The target is a bacterial nucleotidyl transferase of the AbiEii/AbiGii toxin family: MLNQYLIEKMARDQKIAPLNIIREYLEIETLSQLSKTGLSADVIFYGGTALRLAYGSFRYSEDLDFLLVRKRKSNINDLEKAMMAVALENQGVSVEEVIEKRQTIFGLLHIKNPILKHAIRIKIEISKKKNGIKSENVLLFSPASNKEVIFPVATMASLHWLKAKAMRAREMPRDWFDYWYLCQKLRMEKEKKIKFPFAKQEFSRELKRWLPQDKWKIITNVIKFYANGKN

The starting binder is a nanobody: QVKLQESGGGLVQPGGSLRLSCASSVPVSSFFINGWYRQAPGKQRELVAGIFSRGSAGYADSVKGRFTISRDDAKNTVFLQMNSLTTEDTAVYYCNAQGRDDGRYGQYWGQGTQVTVSS

Predicted complex (target, then binder):
């Protein structure tokens, strides 16, 4: 586990609340432990955290989302092994839950740290739903960790398709930020039928929770992208 | 009310063995994860071994190969077998259980048992 001095220094350097440094450090620790099990061959990493760690998105993210591509009896045991290893190596971390449900395999890490007023959680969710998502092995990066982790990650084209689907199913500002980011990276315009459903102040307030302070001005560009389909 | 009671601690010579027990006032099958922690003088409490209800177990590097955690649901007891003990294993040992009571996540702790390894 990072010591308090390093956490506070990184939070200042990255212009983000310390909880984001702690959580991202432990996300990398969890991905590192998963990569040492057979589960890494059975899943594809996706979602907002994958977009950040694999493809350089600016926003922090709180969940580890995976797609199951090969079902085995060992899948849940490998998740248990990885999560227990994180708890054994990191003071204040415990395994709150590991359970196999009909549509998902679910894990929950519970994290206490003296810097945090409240405990935080990392949700690990492995979707069993069939999909044709393409993946590639990506070296993951975070300023919170010096560990080298290679993991199968959904391609940016696949992430773009998945985010477009998520935006139709729910109204979450972070999905709209991610879709914007993917459109920029892929040099794509938004779909013309997409209509921005948020009040601008509420959208901005929610995104500021996840963005470094020096990236807050990007929110205006995101809003503008949805207003006219450019940039 | 969940109560956990450790027993089996004591004084032992280096190279010796001890078996710690953690008796539960409720069925151990109601717990999702059981663990043993230790706290040496001047150190923070650390997890040394954990076991899931499905039977998989994990160990800290400092005890791997020497310690074995197990559950006996019929006896409502969790065990820590400690072999090849060294003075570095001297600590208060606490059992821990994690589960949901009335749908709410909770952690439960015993009061601890002293293990002293000295010649």
């Amino acid at each position: 586990m990072l010591n308090q001095y390093l956490i506070e220094k990184m939070a200042r350097d990255q212009k983000i609340a310390p909880l984001n440094i702690i959580r991202e450090y432990l996300e990398i620790e969890t991905l590192s432990q998963l990569s040492k099990t057979g589960l890494s061959a059975d899943v594809i990493f996706y979602g907002g955290t994958a977009l950040r760690l694999a493809y350089g998105s600016f926003r922090y993210s709180e969940d580890l989302d995976f797609l199951l591509v090969r079902k085995r009896k060992s899948n849940i045991n490998d998740l248990e092994k990885a999560m227990m290893a994180v708890a054994l190596e990191n003071q204040g971390v415990s395994v709150e839950e590991v359970i196999e449900k009909r549509q998902t395999i679910f894990g929950l890490l519970h994290i206490k740290n003296p810097i945090l007023k409240h405990a935080i959680r990392i949700k690990i969710e492995i979707s069993k739903k069939k999909n044709g998502i393409k993946s590639e092995n990506v070296l993951l990066f975070s300023p919170a960790s010096n560990k080298e982790v290679i993991f199968p990650v959904a391609t940016m084209a696949s992430l773009h398709w998945l985010k477009a689907k998520a935006m139709r199913a729910r109204e979450m500002p972070r999905d709209w930020f991610d879709y914007w980011y993917l459109c920029q990276k892929l040099r794509m315009e938004k779909e013309k039928k997409i209509k921005f459903p948020f009040a601008k102040q509420e959208f901005s307030r929610e995104l500021k929770r996840w963005l470094p302070q020096d990236k807050w001005k990007i929110i205006t560009n995101v809003i503008k992208f949805y207003a006219n389909g450019k940039n | 009310q969940v109560k956990l009671q450790e027993s089996g601690g004591g004084l032992v010579q280096p190279g010796g063995s001890l078996r710690l027990s953690c008796a539960s006032s409720v069925p151990v099958s109601s717990f999702f994860i059981n663990g043993w922690y230790r706290q040496a003088p001047g150190k923070q409490r650390e997890l040394v071994a954990g076991i899931f209800s499905r039977g998989s177990a994990g160990y800290a590097d400092s005890v791997k190969g020497r310690f074995t955690i197990s559950r006996d649901d019929a006896k409502n007891t969790v065990f820590l077998q400690m072999n090849s003990l060294t003075t570095e294993d001297t600590a208060v040992y606490y059992c821990n259980a994690q589960g949901r009571d009335d749908g709410r996540y909770g952690q439960y702790w015993g009061q601890g048992t002293q293990v002293t390894v000295s010649s």

The site spans a helical face of the target (I76 to L88), loop residue Q91 and a strand (S94 to E100), mixing greasy side chains with glutamates. Numbering is sequential along each chain and follows no antibody scheme. All structures and binding effects here are computed, not measured, and may be mistaken. Each mutant builds on the best design so far, the incumbent.

Would I33T+G50D+Y59F be predicted to bind less well than the starting design?

Result: Yes, far less well. Binder I33, in CDR1, rests against target V95, while G50 and Y59 in CDR2 graze target M84 and L88. The mutant has no reliable docking position. A charge beside M84 and a more polar neighbor for V95 are both plausible culprits, but the three mutations cannot be separated.

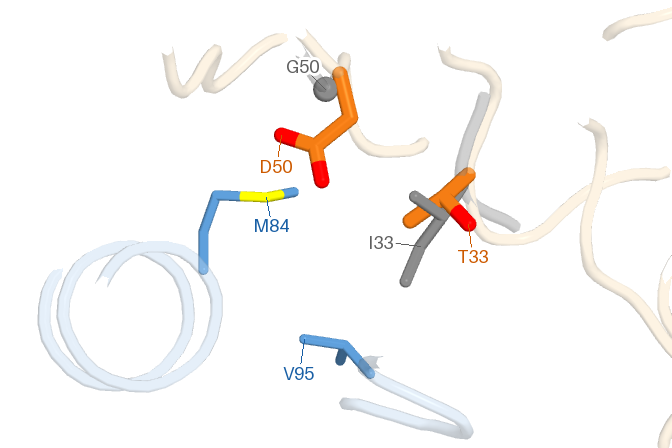
I33T and G50D laid onto the earlier pose near target M84 and V95, with old side chains gray, new ones orange and target residues blue. Throughout, dashed lines are the polar contacts of just the one model drawn; the text counts only contacts that most of the models share.

Is the binder improved by R100K?

Result: It appears not; predicted binding is about the same. In CDR3, arginine forms salt bridges with target E96 and E97, whereas lysine finds no lasting partner. Binder Q98 gains a hydrogen bond to the target's V95 backbone, which may compensate, or the bridges may be worth little. The starting design stays.

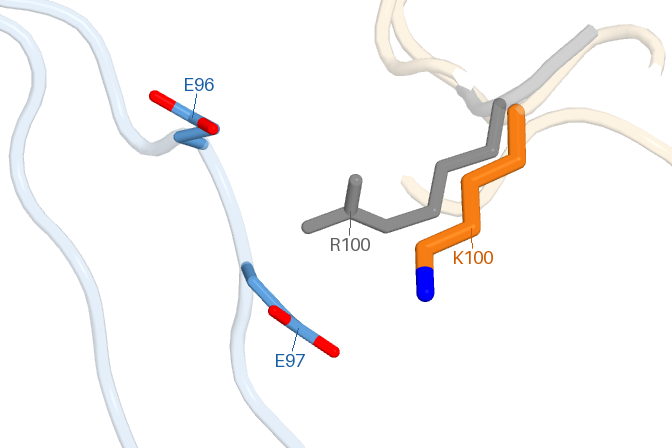
R100K beside target E96 and E97.

Would G50S be a step backward?

Result: Yes, a large one in the prediction. The binder's glycine sits just within reach of target M84, and with serine the complex no longer settles convincingly. Since aspartate here also featured in a large loss, there may be no room for a polar side chain.

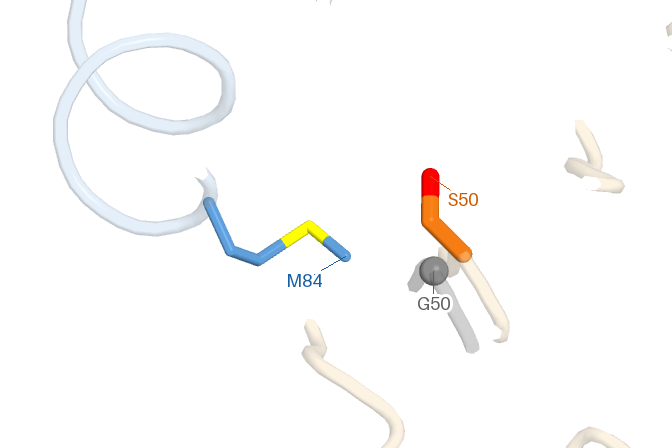
G50S beside target M84.

If F52E were built, would it beat the incumbent?

Result: Probably not; it is predicted to fall far short. The binder's CDR2 phenylalanine lies across target E80, M84 and V95, spanning helix and strand. With glutamate, no dependable pose emerges, probably because a broad greasy surface gives way to a negative charge beside E80.

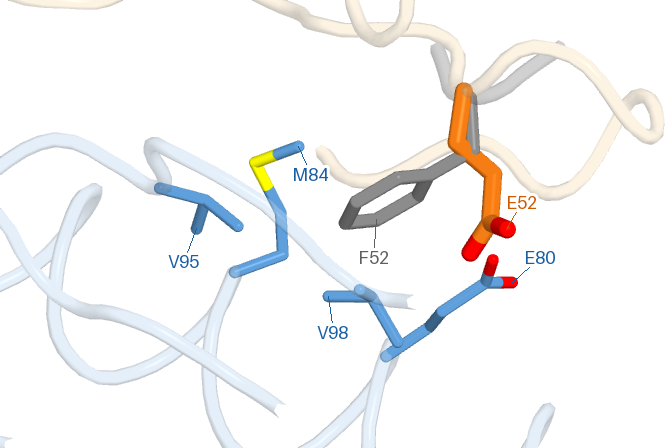
F52E laid onto the earlier pose among target E80, M84, V95 and V98.

If we swap in I33L, does the binder hold on any differently?

Result: Yes, it is predicted to hold on better. Isoleucine touches target V95, while leucine, branching farther from the backbone, reaches M84 too and seems to fit the hydrophobic patch more fully. Binder Q98 gains a hydrogen bond to the target's V95 backbone, and framework R45 loses its backbone bond with target Q91. I33L becomes the incumbent.

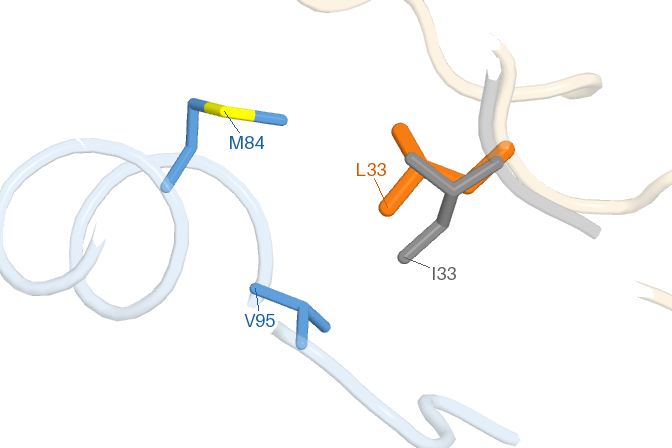
I33L beside target M84 and V95.

Would Y105A be expected to bind less well than the incumbent?

Result: No, better. The CDR3 tyrosine leans on target E96, and alanine gives that up. However, binder R100 now hydrogen-bonds to the target's V98 backbone and binder Q107 to target S94, although binder Q98 loses its bond. Removing the ring may let the loop settle more favorably along the strand. Y105A is kept.

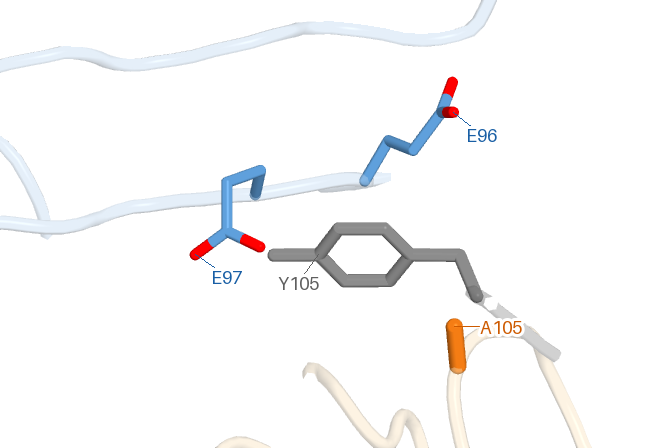
Y105A beside target E96 and E97.

Is the binder improved by S56T+G99A?

Result: It appears so, with better predicted binding. Binder S56 by now only brushes target E80; threonine hydrogen-bonds to it and nestles against E80 and K81, plausibly helped by its extra methyl. Binder position 99 has no steady contact either way, though alanine might stiffen CDR3.

Elsewhere, binder F52 reaches target V98 and binder Q98 regains its bond, while binder Q44 and Q107 lose theirs to target Q91 and S94. Both mutations carry forward and share the credit.

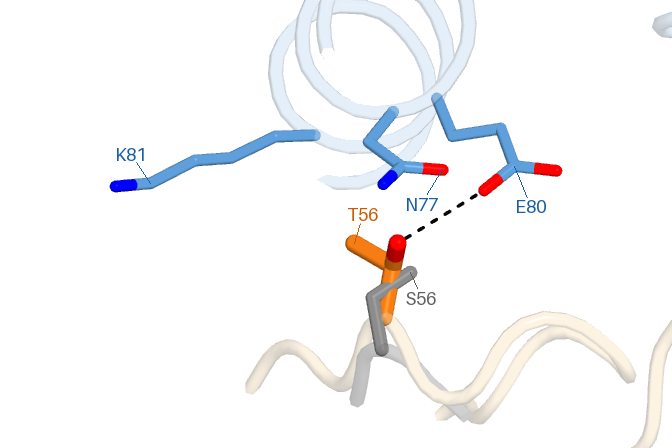
S56T near target N77, E80 and K81.

Would R100Y be a step backward?

Result: No, the prediction is more like standing still. Tyrosine keeps the arginine's contact with target E97 and its hydrogen bond to the V98 backbone, but loses the E97 salt bridge and the contact with I99. A like-charge encounter between binder D61 and target E89 also disappears. Positive charge seems dispensable at binder position 100, and the incumbent stays.

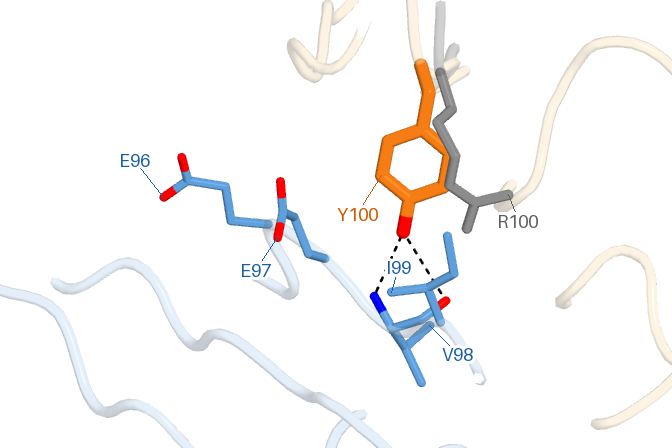
R100Y along target E96, E97, V98 and I99.

If R54M+Q98H were built, would it beat the incumbent?

Result: Probably not; it is predicted to fall short. Binder R54, in CDR2, rests on target I76 and forms a salt bridge with E80, whereas methionine only skims I76, N77 and E80. Histidine preserves the bond from binder position 98 to the target's V95 backbone. Losing a polar partner for E80 is the likelier cause, though it is not isolated.

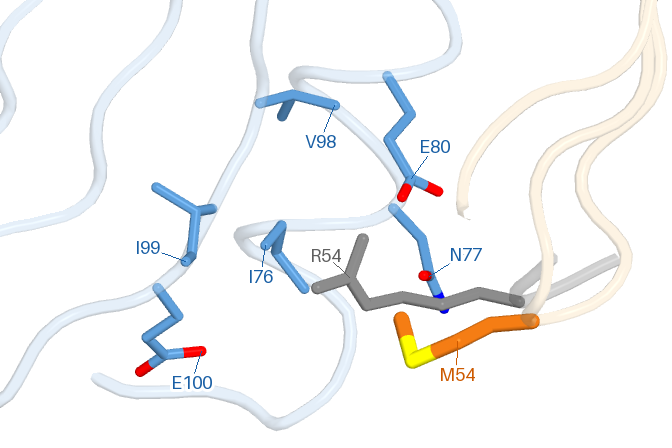
R54M near target I76, N77 and E80.

If we swap in R54H+R100W, does the binder hold on any differently?

Result: Yes, its predicted hold is far weaker. Histidine trades the I76 contact and E80 salt bridge for a hydrogen bond to target E80, and binder T56 stops nestling against that glutamate. Tryptophan loses all the arginine's steady contacts with target E97, V98 and I99. Weakening the grip on helix and strand together may explain the size of the drop.

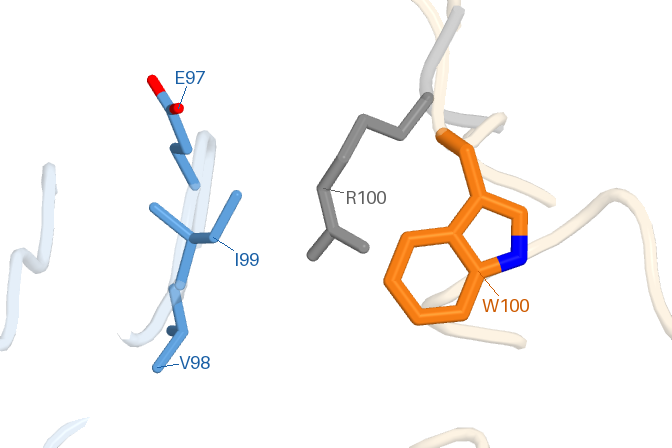
R100W near target E97, V98 and I99.

Would R54T be predicted to bind less well than the incumbent?

Result: No, about as well. Threonine gives up target I76 and the salt bridge, yet both hydrogen-bonds to E80 and sits snugly against it. A close polar contact can apparently stand in for the charge. With no gain, R54 stays.

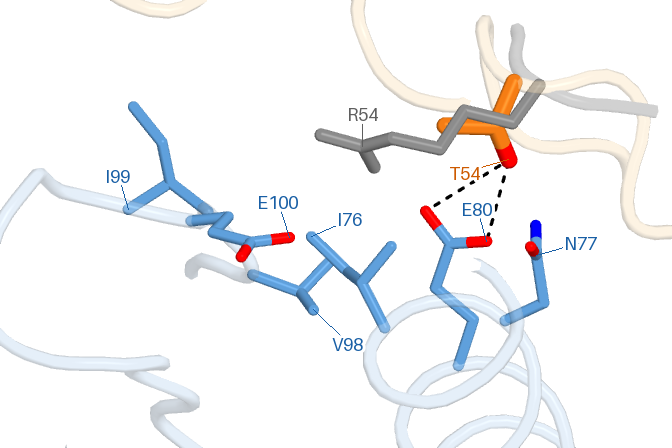
R54T near target I76, N77 and E80.

Is the binder improved by A57T+Q98N+R100Y?

Result: It appears so; predicted binding is stronger. Binder position 57 has no steady contact before or after, and the shorter asparagine at 98 loses the backbone bond, merely grazing target V95. Tyrosine gives up the salt bridge but preserves the contacts with target E97 and I99 and the bond to the V98 backbone.

Binder A105 now touches target E96, and the D61 encounter with target E89 disappears. That also vanished in R100Y alone, which was neutral, so the contacts do not clearly explain the gain. All three mutations are kept.

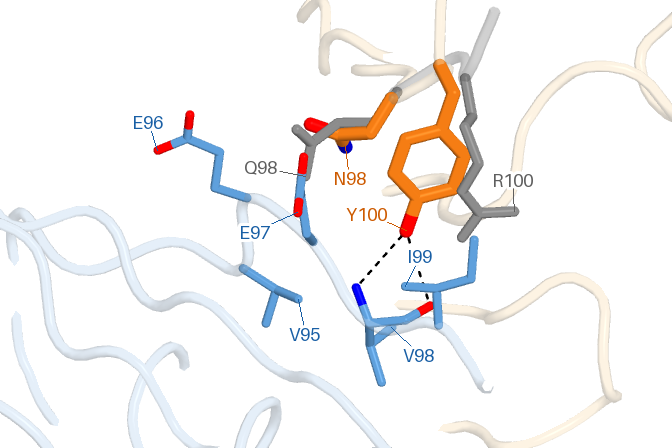
R100Y and Q98N along the target strand from V95 to I99.

Would L33G be a step backward?

Result: Yes, predicted binding worsens sharply. Glycine abandons target M84 and V95, probably leaving a hollow in the interface. Binder Y100 switches its hydrogen bond from the target's V98 backbone to E97, and other contacts shuffle without making up the loss.

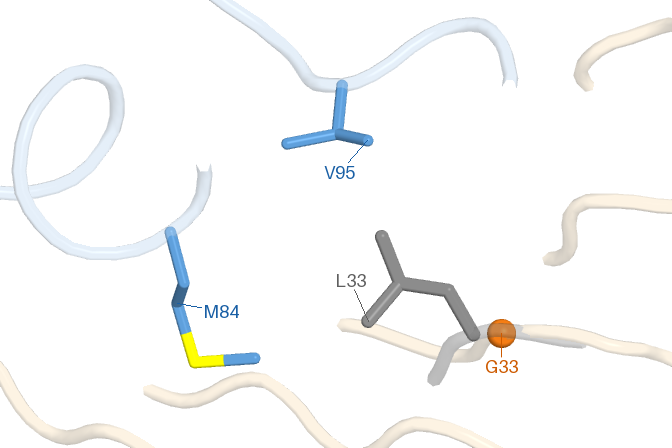
L33G beside target M84 and V95.

If Y100K+D101I were built, would it beat the incumbent?

Result: Probably not; they are predicted to be even. Lysine replaces the tyrosine's surface contacts and backbone bond with a salt bridge to target E97, apparently a fair exchange. Binder position 101 has no steady contact as aspartate or isoleucine. The incumbent stays.

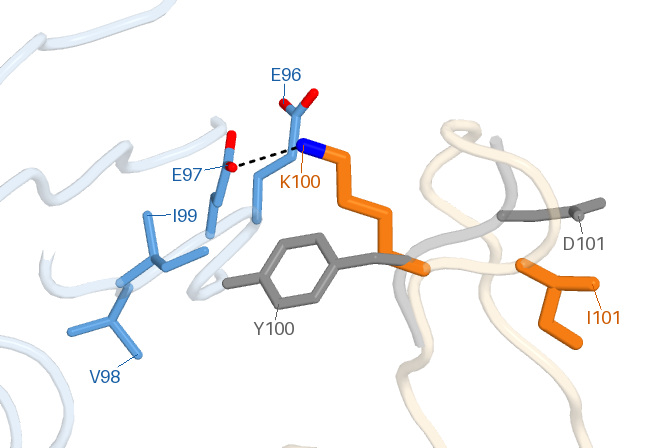
Y100K and D101I near target E96, E97, V98 and I99.

If we swap in F32G+L33F, does the binder hold on any differently?

Result: Yes, it is predicted to lose hold. Glycine removes the CDR1 ring that lies on target E97 and V98, while phenylalanine at binder position 33 keeps target M84 but loses V95. Binder N98 and Q107 gain hydrogen bonds to the strand, evidently too little to offset the lost packing. Either mutation could be responsible, and neither is kept.

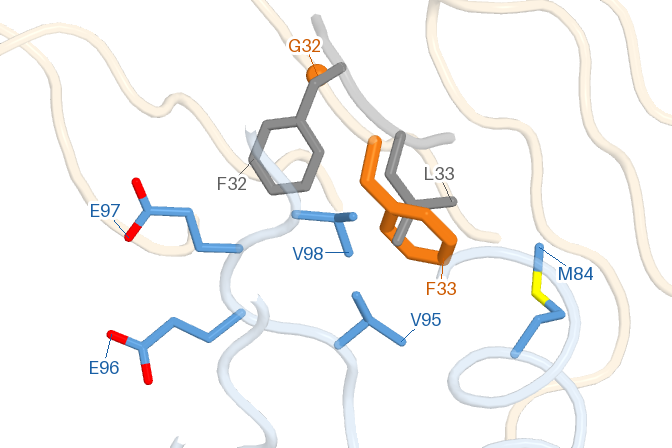
L33F and F32G near target M84 and the strand from V95 to V98.

The best design overall carries I33L+S56T+A57T+Q98N+G99A+R100Y+Y105A, with a confidently modelled interface and far better predicted binding than the start: QVKLQESGGGLVQPGGSLRLSCASSVPVSSFFLNGWYRQAPGKQRELVAGIFSRGTTGYADSVKGRFTISRDDAKNTVFLQMNSLTTEDTAVYYCNANAYDDGRAGQYWGQGTQVTVSS

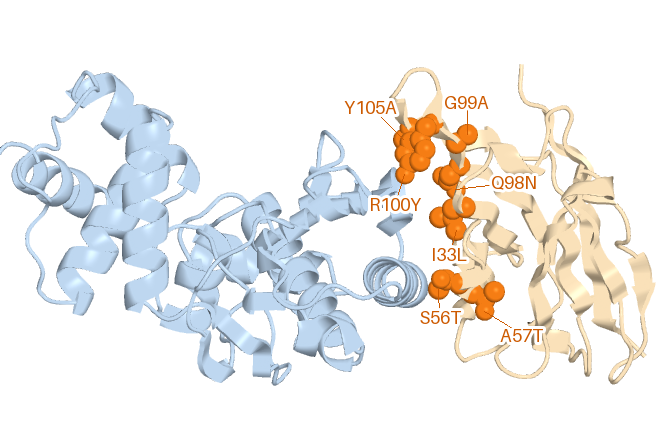
The final complex, with the target pale blue, the binder pale orange and side chains that differ from the start as orange spheres.

For this target, the predictions favor a hydrophobic center over its M84 and V95, supplied by binder L33 and F52, with glycine beside them at 50. Binder F32 covers the neighboring strand, and framework L47 covers target A87 and L88. Target E80 seems best served by close polar partners: arginine or threonine at binder position 54, and threonine at 56.

Along the strand, the predictions accept arginine, tyrosine or lysine at binder position 100 and prefer alanine to tyrosine at 105. They argue against polar side chains at 50, an acid at 52, emptying position 33, and giving up the contacts at 54 and 100 together.